The target is a sterol carrier family protein from Propioniciclava.

Target sequence: MTDERAQQAAAVRTSLARLAALHPGRLVEVRVPPWGAVQIGRPGVASVHRRGTPPNVVECDALTWLALAAGSLTWADAVAQHRVSASGNHAQLGDVLPLA

Starting minibinder: MSDDDDDEIAELLRAAPEASPPAITAALILAALMRNPSKLSEESLRRMYRRIKRAARRARDPKDRRVYRALLRILERILRRKRQ

Co-folded model of the target and the binder:
Amino acid sequence: MTDERAQQAAAVRTSLARLAALHPGRLVEVRVPPWGAVQIGRPGVASVHRRGTPPNVVECDALTWLALAAGSLTWADAVAQHRVSASGNHAQLGDVLPLA
Amino acid sequence: MSDDDDDEIAELLRAAPEASPPAITAALILAALMRNPSKLSEESLRRMYRRIKRAARRARDPKDRRVYRALLRILERILRRKRQ
Repeated sequence: MTDERAQQAAAVRTSLARLAALHPGRLVEVRVPPWGAVQIGRPGVASVHRRGTPPNVVECDALTWLALAAGSLTWADAVAQHRVSASGNHAQLGDVLPLA
Repeated sequence: MSDDDDDEIAELLRAAPEASPPAITAALILAALMRNPSKLSEESLRRMYRRIKRAARRARDPKDRRVYRALLRILERILRRKRQ
């Protein structure tokens, strides 16, 4: 693994873990391949019981995720620029970003 | 990215494990982003700078302050180059 890939992996994994620690729950899955994924919740938003509920998933590449986490890219801009894939009624991260 | 930036990022990443989780997270995110600063607009860099400056002012742990101040030095140098 190159130093750049190792640095990117550490940044993604640590920031995803931080997001999950700040927002515990299993409402939304945030995926940042190839480095990892976490599930998060929101206060006062109960998941519909697991059966029959469409999953809430956000996926993006590592540089997009790191820009979102740093606040250099807003959620609204990431969506407008088609830099994230978001599926489900709660697949929106604008209220939980940035982290840095 | 200059050799001076690489050296400061390496020093930052050596110091970061001694800091609190928010400072460690900021250091890792920003170090990874700043390896390719040409992909960040001047506006994005200024937003990052303001957030880190605020975090540095609020930090009470000297180890956290050292991390945030190192990040600010790197961001200032990159911003200077962007304006030219």

All structures and binding effects described here come from computation, not from measurement.

## Round 1

The starting binder is the first template, the best design so far. What happens on swapping its aspartate 3 to glutamate, arginine 35 to proline and methionine 48 to leucine? Asp3 has no steady target contact, Arg35 lies against target Glu4 and hydrogen-bonds to Gln7, and Met48 touches target Ser72.

Prediction: Predicted affinity falls sharply, so the template stays. Pro35 keeps only target Glu4, and Leu48 shifts to target Ala70. Proline cannot donate the lost hydrogen bond and may distort the binder's second helix.

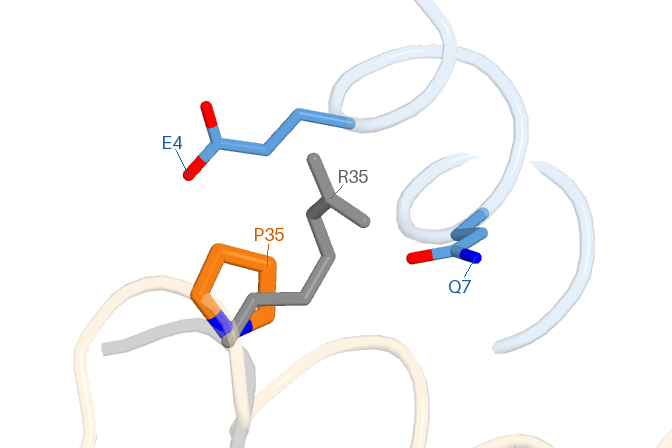
Arginine 35 to proline beside target Glu4 and Gln7, with the old side chain gray, the new one orange and target residues blue. The close-ups each come from a single predicted structure, whose polar contacts are dashed; only those that persist from model to model count as bonds in the text.

## Round 2

What follows from proline 22 to glutamate, arginine 35 to tyrosine and lysine 39 to tryptophan? On the target, Pro22 meets Arg18, Arg35 holds Glu4 and Gln7, and Lys39 grazes Leu63 from a binder loop.

Prediction: The swaps are predicted to impair binding severely, and no reliable complex emerges. One possible cause is that a rigid tyrosine ring cannot reproduce arginine's hydrogen bond to target Gln7.

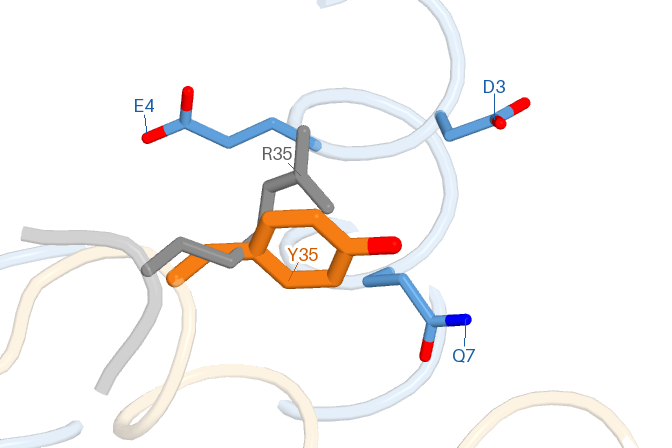
Arginine 35 to tyrosine, near target Asp3, Glu4 and Gln7.

## Round 3

How does the binder fare with leucine 13 to valine, arginine 35 to leucine and arginine 51 to leucine? Leu13 and Arg35 both contact target Gln7. Arg51, in the third helix, rests on target Pro98 and hydrogen-bonds to the Ala100 backbone.

Prediction: Predicted affinity drops steeply, leaving the binder's position uncertain. Leu35 has no side-chain group to hydrogen-bond with target Gln7, which may matter, though no swap is tested alone.

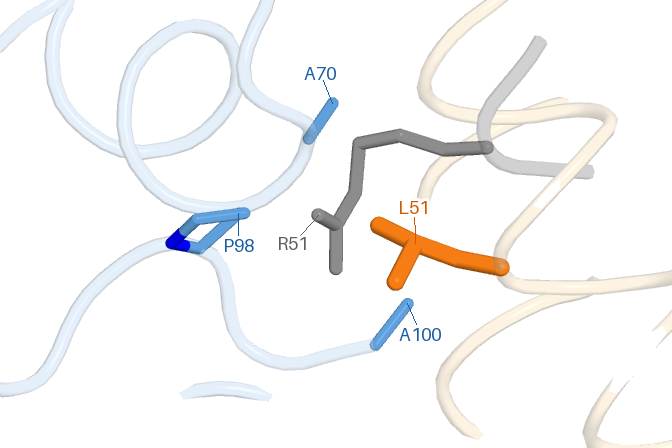
Arginine 51 to leucine, with target Ala70, Pro98 and Ala100.

## Round 4

What about leucine 13 to glutamate, leucine 33 to phenylalanine and arginine 51 to serine? Leu13 touches target Gln7, Leu33 sits on target Leu66 and Ala67, and Arg51 reaches target Pro98 and Ala100.

Prediction: A large loss of affinity is predicted, with no dependable placement. Phenylalanine may be too bulky for the helical surface that Leu33 covers.

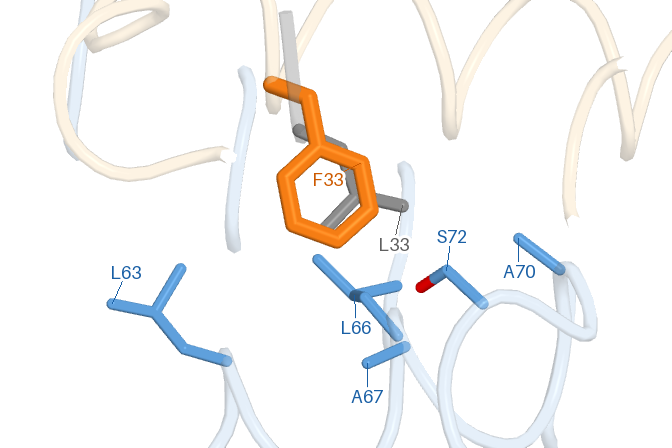
Leucine 33 to phenylalanine, among target Leu63, Leu66, Ala67 and Ala70.

## Round 5

What comes of isoleucine 29 to leucine, alanine 32 to tyrosine and arginine 51 to leucine? Ile29 contacts target Ser15, Leu66, Ala69 and Ala70. Ala32 skims target Gln7, Gln8, Ala11 and Leu66, while Arg51 meets target Pro98 and Ala100.

Prediction: Predicted affinity falls a long way. Tyr32 hydrogen-bonds to target Gln8 and presses on Leu63 and Leu66, and Leu51 touches target Gly71 and Pro98. However, binder Leu29 and Thr25 lose target Ser15, and Arg35 loses target Glu4. The large ring may gain its contacts by displacing the helix.

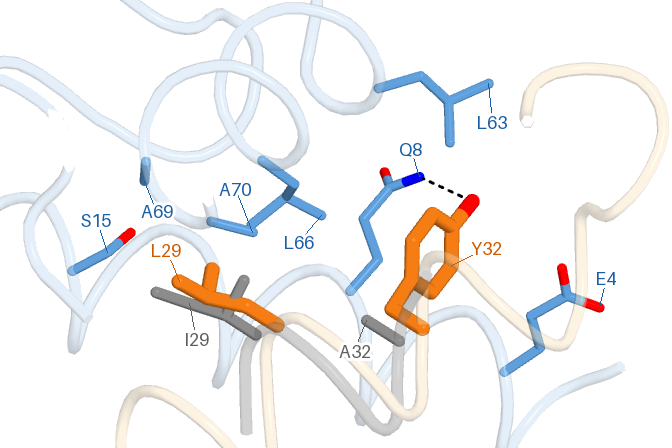
Isoleucine 29 to leucine and alanine 32 to tyrosine, with target Gln8, Ser15, Leu63 and Leu66.

## Round 6

Which way does binding move with leucine 28 to isoleucine, isoleucine 29 to tyrosine and arginine 35 to histidine? Leu28 covers target Ala11 and Thr14, Ile29 spans target Ser15 and the Leu66 patch, and Arg35 engages target Glu4 and Gln7.

Prediction: Binding is predicted to suffer greatly, and the complex is unresolved. Tyrosine probably crowds the space between two target helices, while histidine lacks arginine's reach.

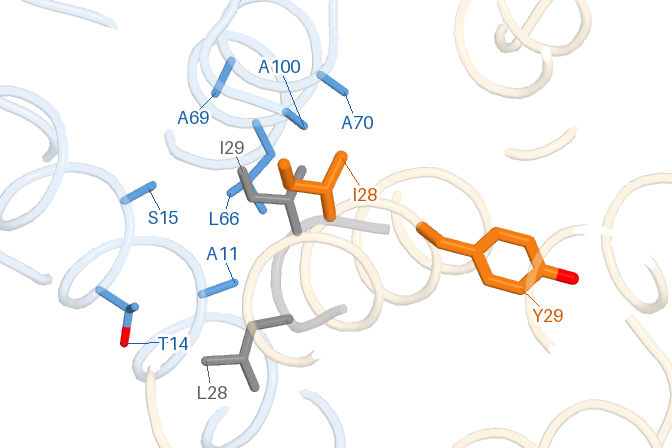
Isoleucine 29 to tyrosine and leucine 28 to isoleucine, overlaid on the template's pose near target Ala11, Thr14, Ser15 and Leu66.

## Round 7

What is the effect of isoleucine 29 to leucine, alanine 31 to aspartate and lysine 39 to arginine? Ile29 bridges target Ser15 and the Leu66 patch, while Ala31 and Lys39 only brush target Gln7 and Leu63, respectively.

Prediction: Predicted affinity falls heavily. Leu29 again loses target Ser15, and Asp31 hardly reaches target Gln7. Arg39 settles on target Leu63 but comes close to target Arg83. Repulsion between these positive charges may contribute, as may leucine's different branching.

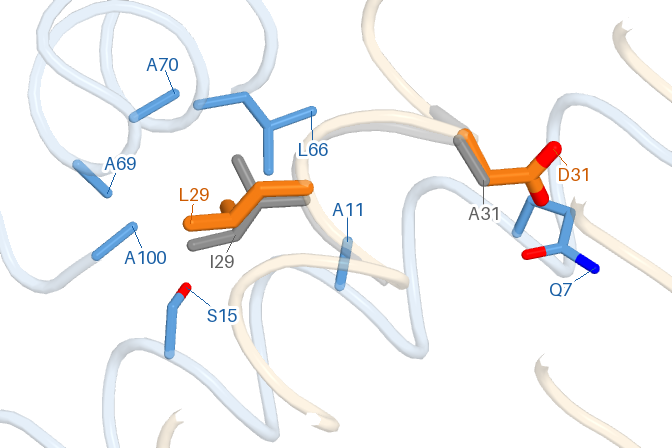
Isoleucine 29 to leucine and alanine 31 to aspartate, with target Gln7, Ser15, Leu66 and Ala70.

## Round 8

What results from arginine 35 to leucine, serine 44 to alanine and arginine 51 to asparagine? The old residues hydrogen-bond to the target at Gln7, the Ser72 backbone and the Ala100 backbone, respectively.

Prediction: These swaps are predicted to impair binding badly, and no clear docking arrangement remains. Leu35 and Ala44 lack polar side chains, so the binder plausibly loses anchors on two helices at once.

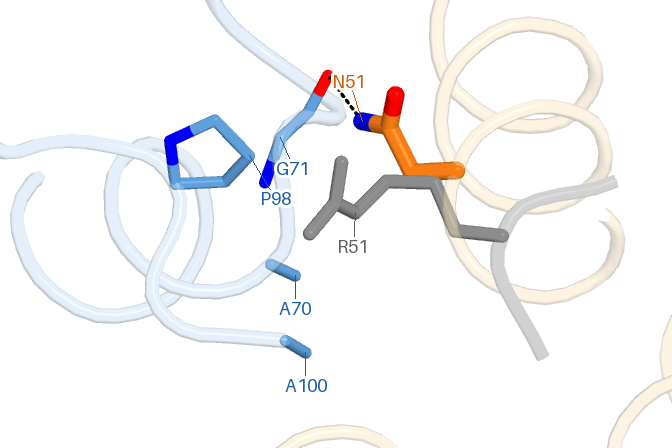
Arginine 51 to asparagine, near target Ala70, Gly71, Pro98 and Ala100.

## Round 9

How do isoleucine 9 to leucine, proline 17 to glutamate and arginine 35 to leucine play out? Ile9 grazes target Gln7, Pro17 has no lasting target contact, and Arg35 holds target Glu4 and Gln7.

Prediction: Predicted affinity falls sharply, without a trustworthy pose. Since the other two positions contribute little contact, losing Arg35 is the likeliest cause.

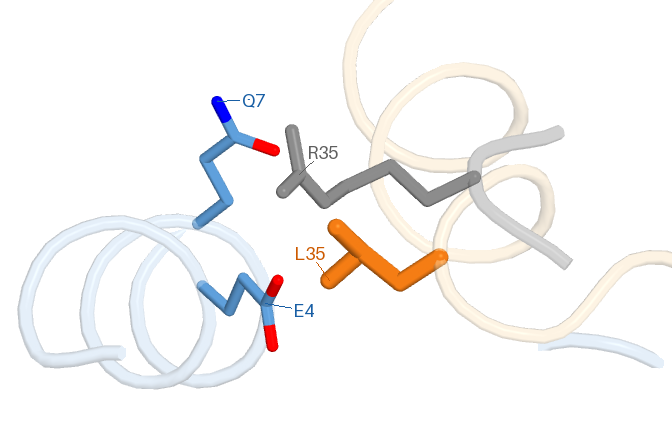
Arginine 35 to leucine, beside target Glu4 and Gln7.

## Round 10

What happens with alanine 31 to lysine, alanine 32 to leucine and leucine 40 to isoleucine? All touch the target lightly: Ala31 at Gln7, Ala32 at Gln7, Gln8, Ala11 and Leu66, and Leu40 at Ser72.

Prediction: Much weaker binding is predicted, and the new contacts cannot be assigned. Position 32 faces two target helices, and leucine may be too long for the gap.

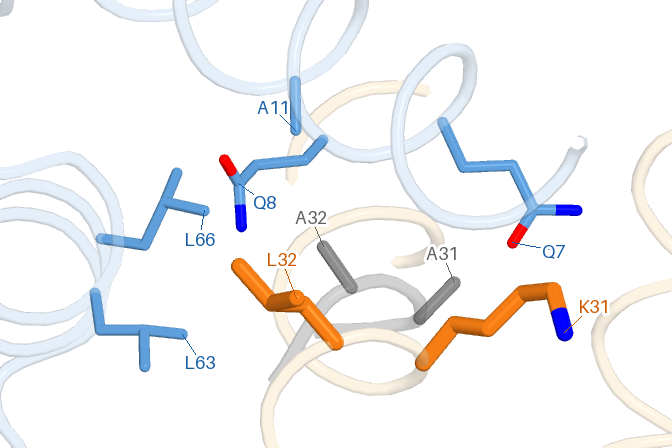
Alanine 32 to leucine and alanine 31 to lysine, with target Gln7, Gln8, Ala11 and Leu66.

## Round 11

What do leucine 28 to phenylalanine, isoleucine 29 to leucine and leucine 33 to tyrosine do? Leu28 rests on target Ala11 and Thr14, while Ile29 and Leu33 share target Leu66 and cover nearby alanines.

Prediction: Predicted affinity plunges, and the binder finds no definite seat. Two aromatic rings probably add more bulk than these closely packed helices can accept.

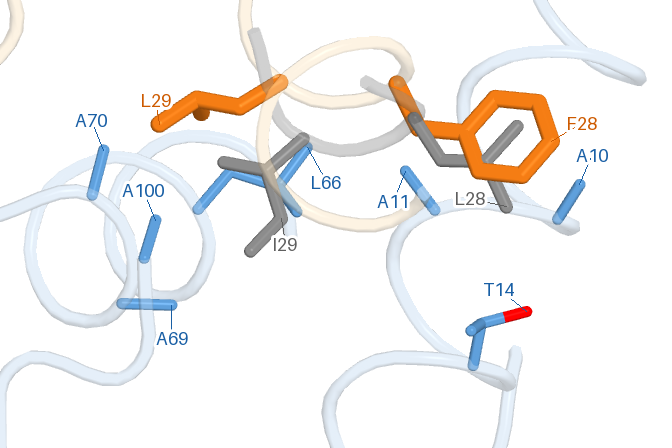
Isoleucine 29 to leucine and leucine 28 to phenylalanine, overlaid on the template's pose near target Ala11, Thr14, Leu66 and Ala70.

## Round 12

What follows from proline 22 to glutamate, isoleucine 24 to glycine and alanine 31 to isoleucine? Pro22 lies against target Arg18, Ile24 has no steady target partner, and Ala31 skims target Gln7.

Prediction: Predicted affinity rises, and all three swaps enter the template. Ile31 now packs against target Gln7, which binder Leu13 releases. Glu22 only brushes target Arg18 and Leu99, but binder Pro21 takes up Arg18 and binder Ala26 meets target Ala100. Isoleucine's larger nonpolar surface and a resettled start to the second helix may both help, though their shares cannot be separated.

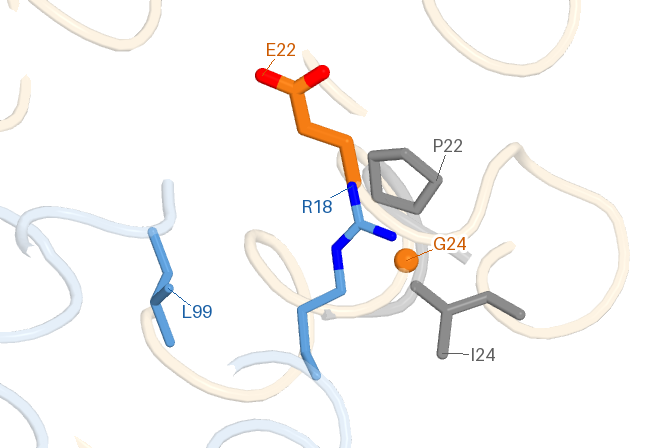
Proline 22 to glutamate and isoleucine 24 to glycine, with target Arg18 and Leu99.

## Round 13

How does this template respond to aspartate 6 to arginine, arginine 35 to proline and methionine 48 to leucine? Asp6 makes no stable target contact, Arg35 touches target Glu4 and hydrogen-bonds to Gln7, and Met48 spans target Ala70 and Ser72.

Prediction: The swaps are predicted to impair binding. Pro35 retains only target Glu4, Leu48 retains only target Ala70, and binder Leu33 loses target Ala67. As in round 1, the missing Gln7 bond and reduced Ser72 packing are plausible causes.

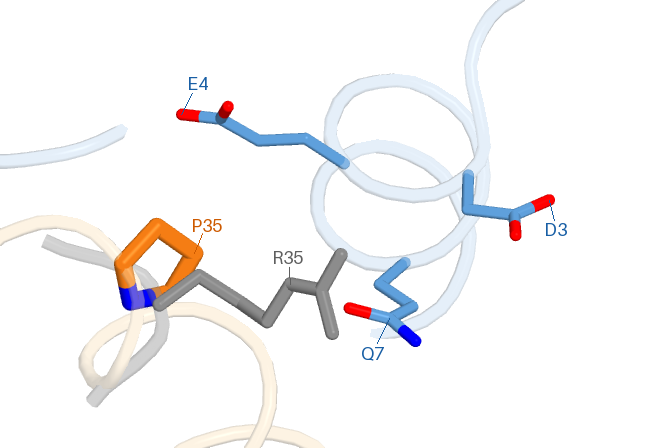
Arginine 35 to proline, near target Asp3, Glu4 and Gln7.

## Round 14

What about alanine 32 to serine, leucine 33 to lysine and arginine 47 to tyrosine? Ala32 sits loosely by target Gln7 and Leu66, Leu33 covers target Leu66 and Ala67, and Arg47 hydrogen-bonds to the target's Ser72 backbone.

Prediction: Predicted affinity falls steeply, and no convincing complex forms. Lysine would bring charge onto a nonpolar patch, and tyrosine may be unable to keep the backbone bond.

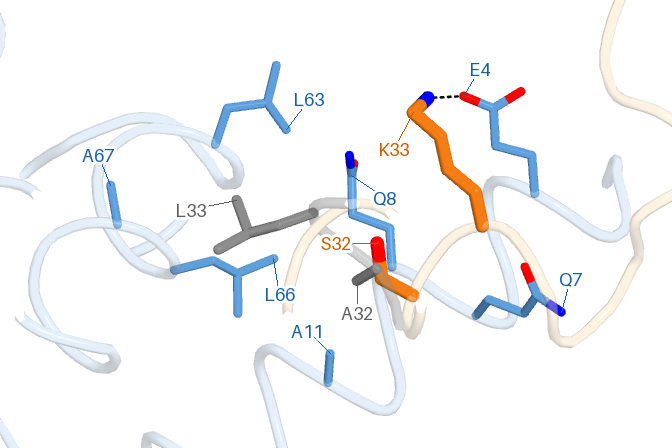
Alanine 32 to serine and leucine 33 to lysine, with target Gln7, Ala11, Leu66 and Ala67.

## Round 15

Where do threonine 25 to tyrosine, alanine 26 to isoleucine and arginine 51 to tyrosine lead? Thr25 contacts target Ser15 and Arg18, Ala26 touches target Ala100, and Arg51 reaches target Pro98 and Ala100.

Prediction: Binding is predicted to weaken greatly, with the pose left in doubt. Larger residues at 25 and 26 may hold the second helix away from the target.

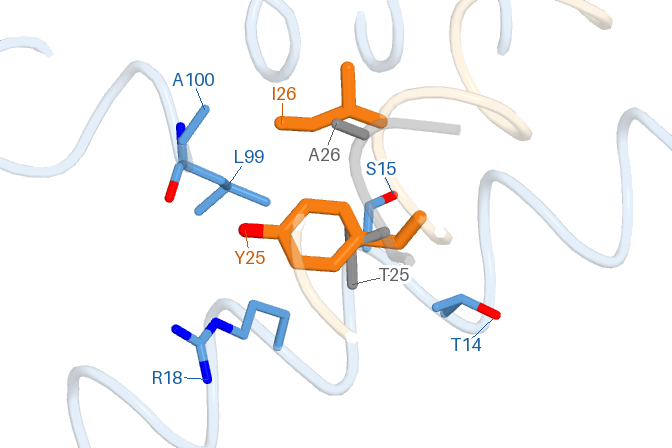
Threonine 25 to tyrosine and alanine 26 to isoleucine, near target Ser15, Arg18 and Ala100.

## Round 16

What changes with threonine 25 to isoleucine, alanine 26 to leucine and leucine 28 to isoleucine? Thr25 meets target Ser15 and Arg18, Ala26 meets target Ala100, and Leu28 covers target Ala11 and Thr14.

Prediction: Predicted affinity falls. Ile25 touches target Thr14 and Arg18, Leu26 keeps target Ala100, and Ile28 keeps only target Ala11. Binder Glu22 gains a salt bridge to target Arg18, but Pro21 leaves that residue and Ile29 loses target Ser15 and Ala70. The charge pair apparently cannot make up for poorer central packing.

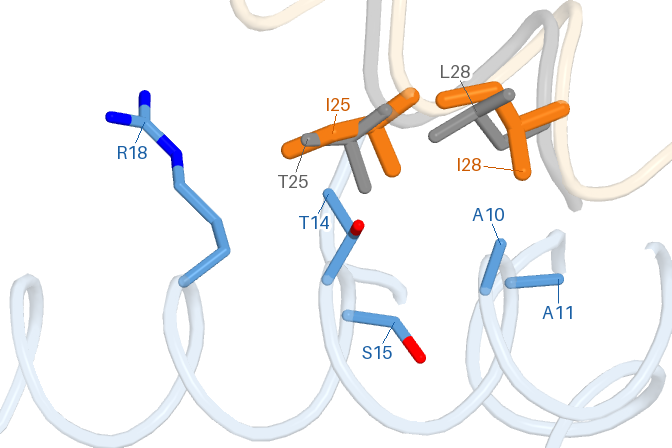
Threonine 25 to isoleucine and leucine 28 to isoleucine, with target Ala11, Thr14, Ser15 and Arg18.

## Round 17

What comes of threonine 25 to histidine, isoleucine 31 to tyrosine and arginine 47 to asparagine? Thr25 rests on target Ser15 and Arg18, Ile31 lies on target Gln7, and Arg47 bonds to the target's Ser72 backbone.

Prediction: The combination is predicted to impair binding severely, and its contacts are uncertain. Rings may fit poorly at 25 and 31, and asparagine is probably too short to replace Arg47.

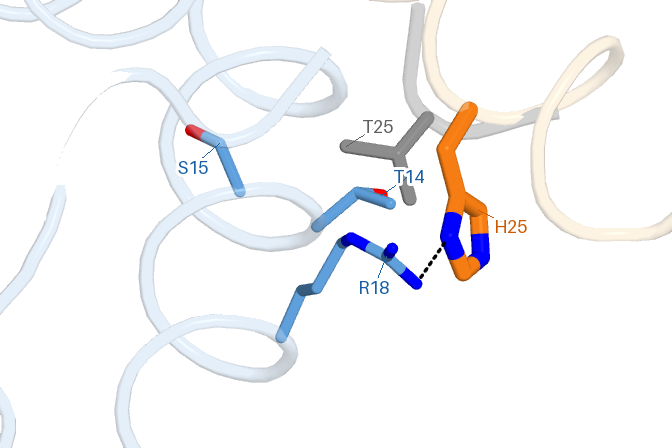
Threonine 25 to histidine, beside target Thr14, Ser15 and Arg18.

## Round 18

How does the binder fare with threonine 25 to arginine, alanine 26 to phenylalanine and methionine 48 to tyrosine? Thr25 touches target Ser15 and Arg18, Ala26 meets target Ala100, and Met48 covers target Ala70 and Ser72.

Prediction: Predicted affinity drops far, with no settled binding mode. Every swap adds bulk, so crowding is likely, and Arg25 could also repel target Arg18.

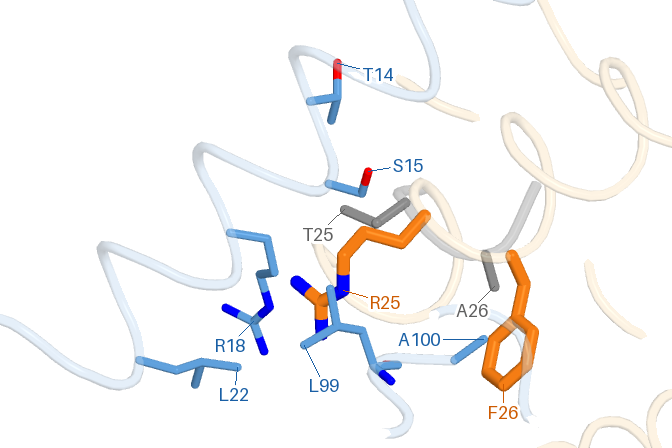
Threonine 25 to arginine and alanine 26 to phenylalanine, overlaid on the template's pose near target Ser15, Arg18, Leu99 and Ala100.

## Round 19

What results from isoleucine 29 to valine, alanine 32 to valine and arginine 51 to leucine? Ile29 contacts target Ser15, Leu66, Ala69 and Ala70. Ala32 grazes target Gln7, Gln8, Ala11 and Leu66, while Arg51 touches target Pro98 and bonds to the Ala100 backbone.

Prediction: The swaps are predicted to improve binding, and the template takes all three. Val29 keeps target Leu66 and Ala70, Val32 fits against target Gln7 and Leu66, and Leu51 stays on target Pro98 without the backbone bond. Binder Arg47 gains target Gly71, while Ala26, Ile31 and Asn36 lose their hold on target Ala100, Gln7 and Glu4, respectively. Trimming position 29 while modestly enlarging 32 may seat the helix more evenly. Leu51 also appears in rounds 3 and 5, which suggests that its companion swaps drive those losses.

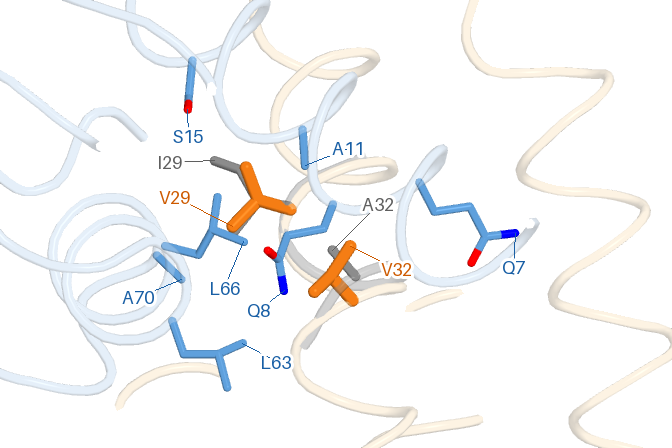
Isoleucine 29 to valine and alanine 32 to valine, with target Gln7, Ser15, Leu66 and Ala70.

## What the target wants

The round 19 design is the best overall, with predicted affinity far above the start and a confidently modelled interface. It carries Glu22, Gly24 and Ile31 from round 12, plus Val29, Val32 and Leu51.

Final sequence: MSDDDDDEIAELLRAAPEASPEAGTAALVLIVLMRNPSKLSEESLRRMYRLIKRAARRARDPKDRRVYRALLRILERILRRKRQ

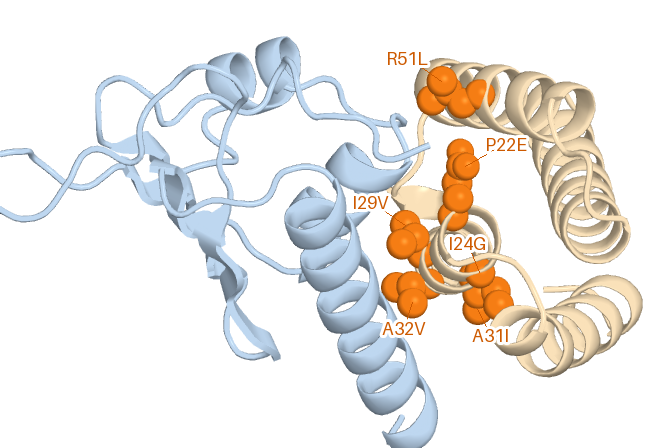
The final complex, with the target pale blue, the binder pale orange and side chains that differ from the start as orange spheres.

The predictions favor a compact, mostly aliphatic face on the binder's second helix. Val29, Val32 and Leu33 gather around target Leu66, Ala67 and Ala70, and Leu28 covers target Ala11 and Thr14. A small Thr25 fits against target Thr14 and Ser15, and Pro21 rests on target Arg18.

Around that core, they favor hydrogen bonds from binder Arg35 to target Gln7, and from binder Ser44 and Arg47 to the target's Ser72 backbone. Flexible Met48 spans target Ala70 and Ser72, and a nonpolar leucine at 51 appears sufficient for target Pro98.

They disfavor replacing Arg35, adding bulk at 25 and 26, placing aromatic rings at 28, 29, 32 or 33, and bringing positive charge onto the target's Leu66 patch or near its Arg83. Because the swaps always come in groups, these preferences are inferred from combinations.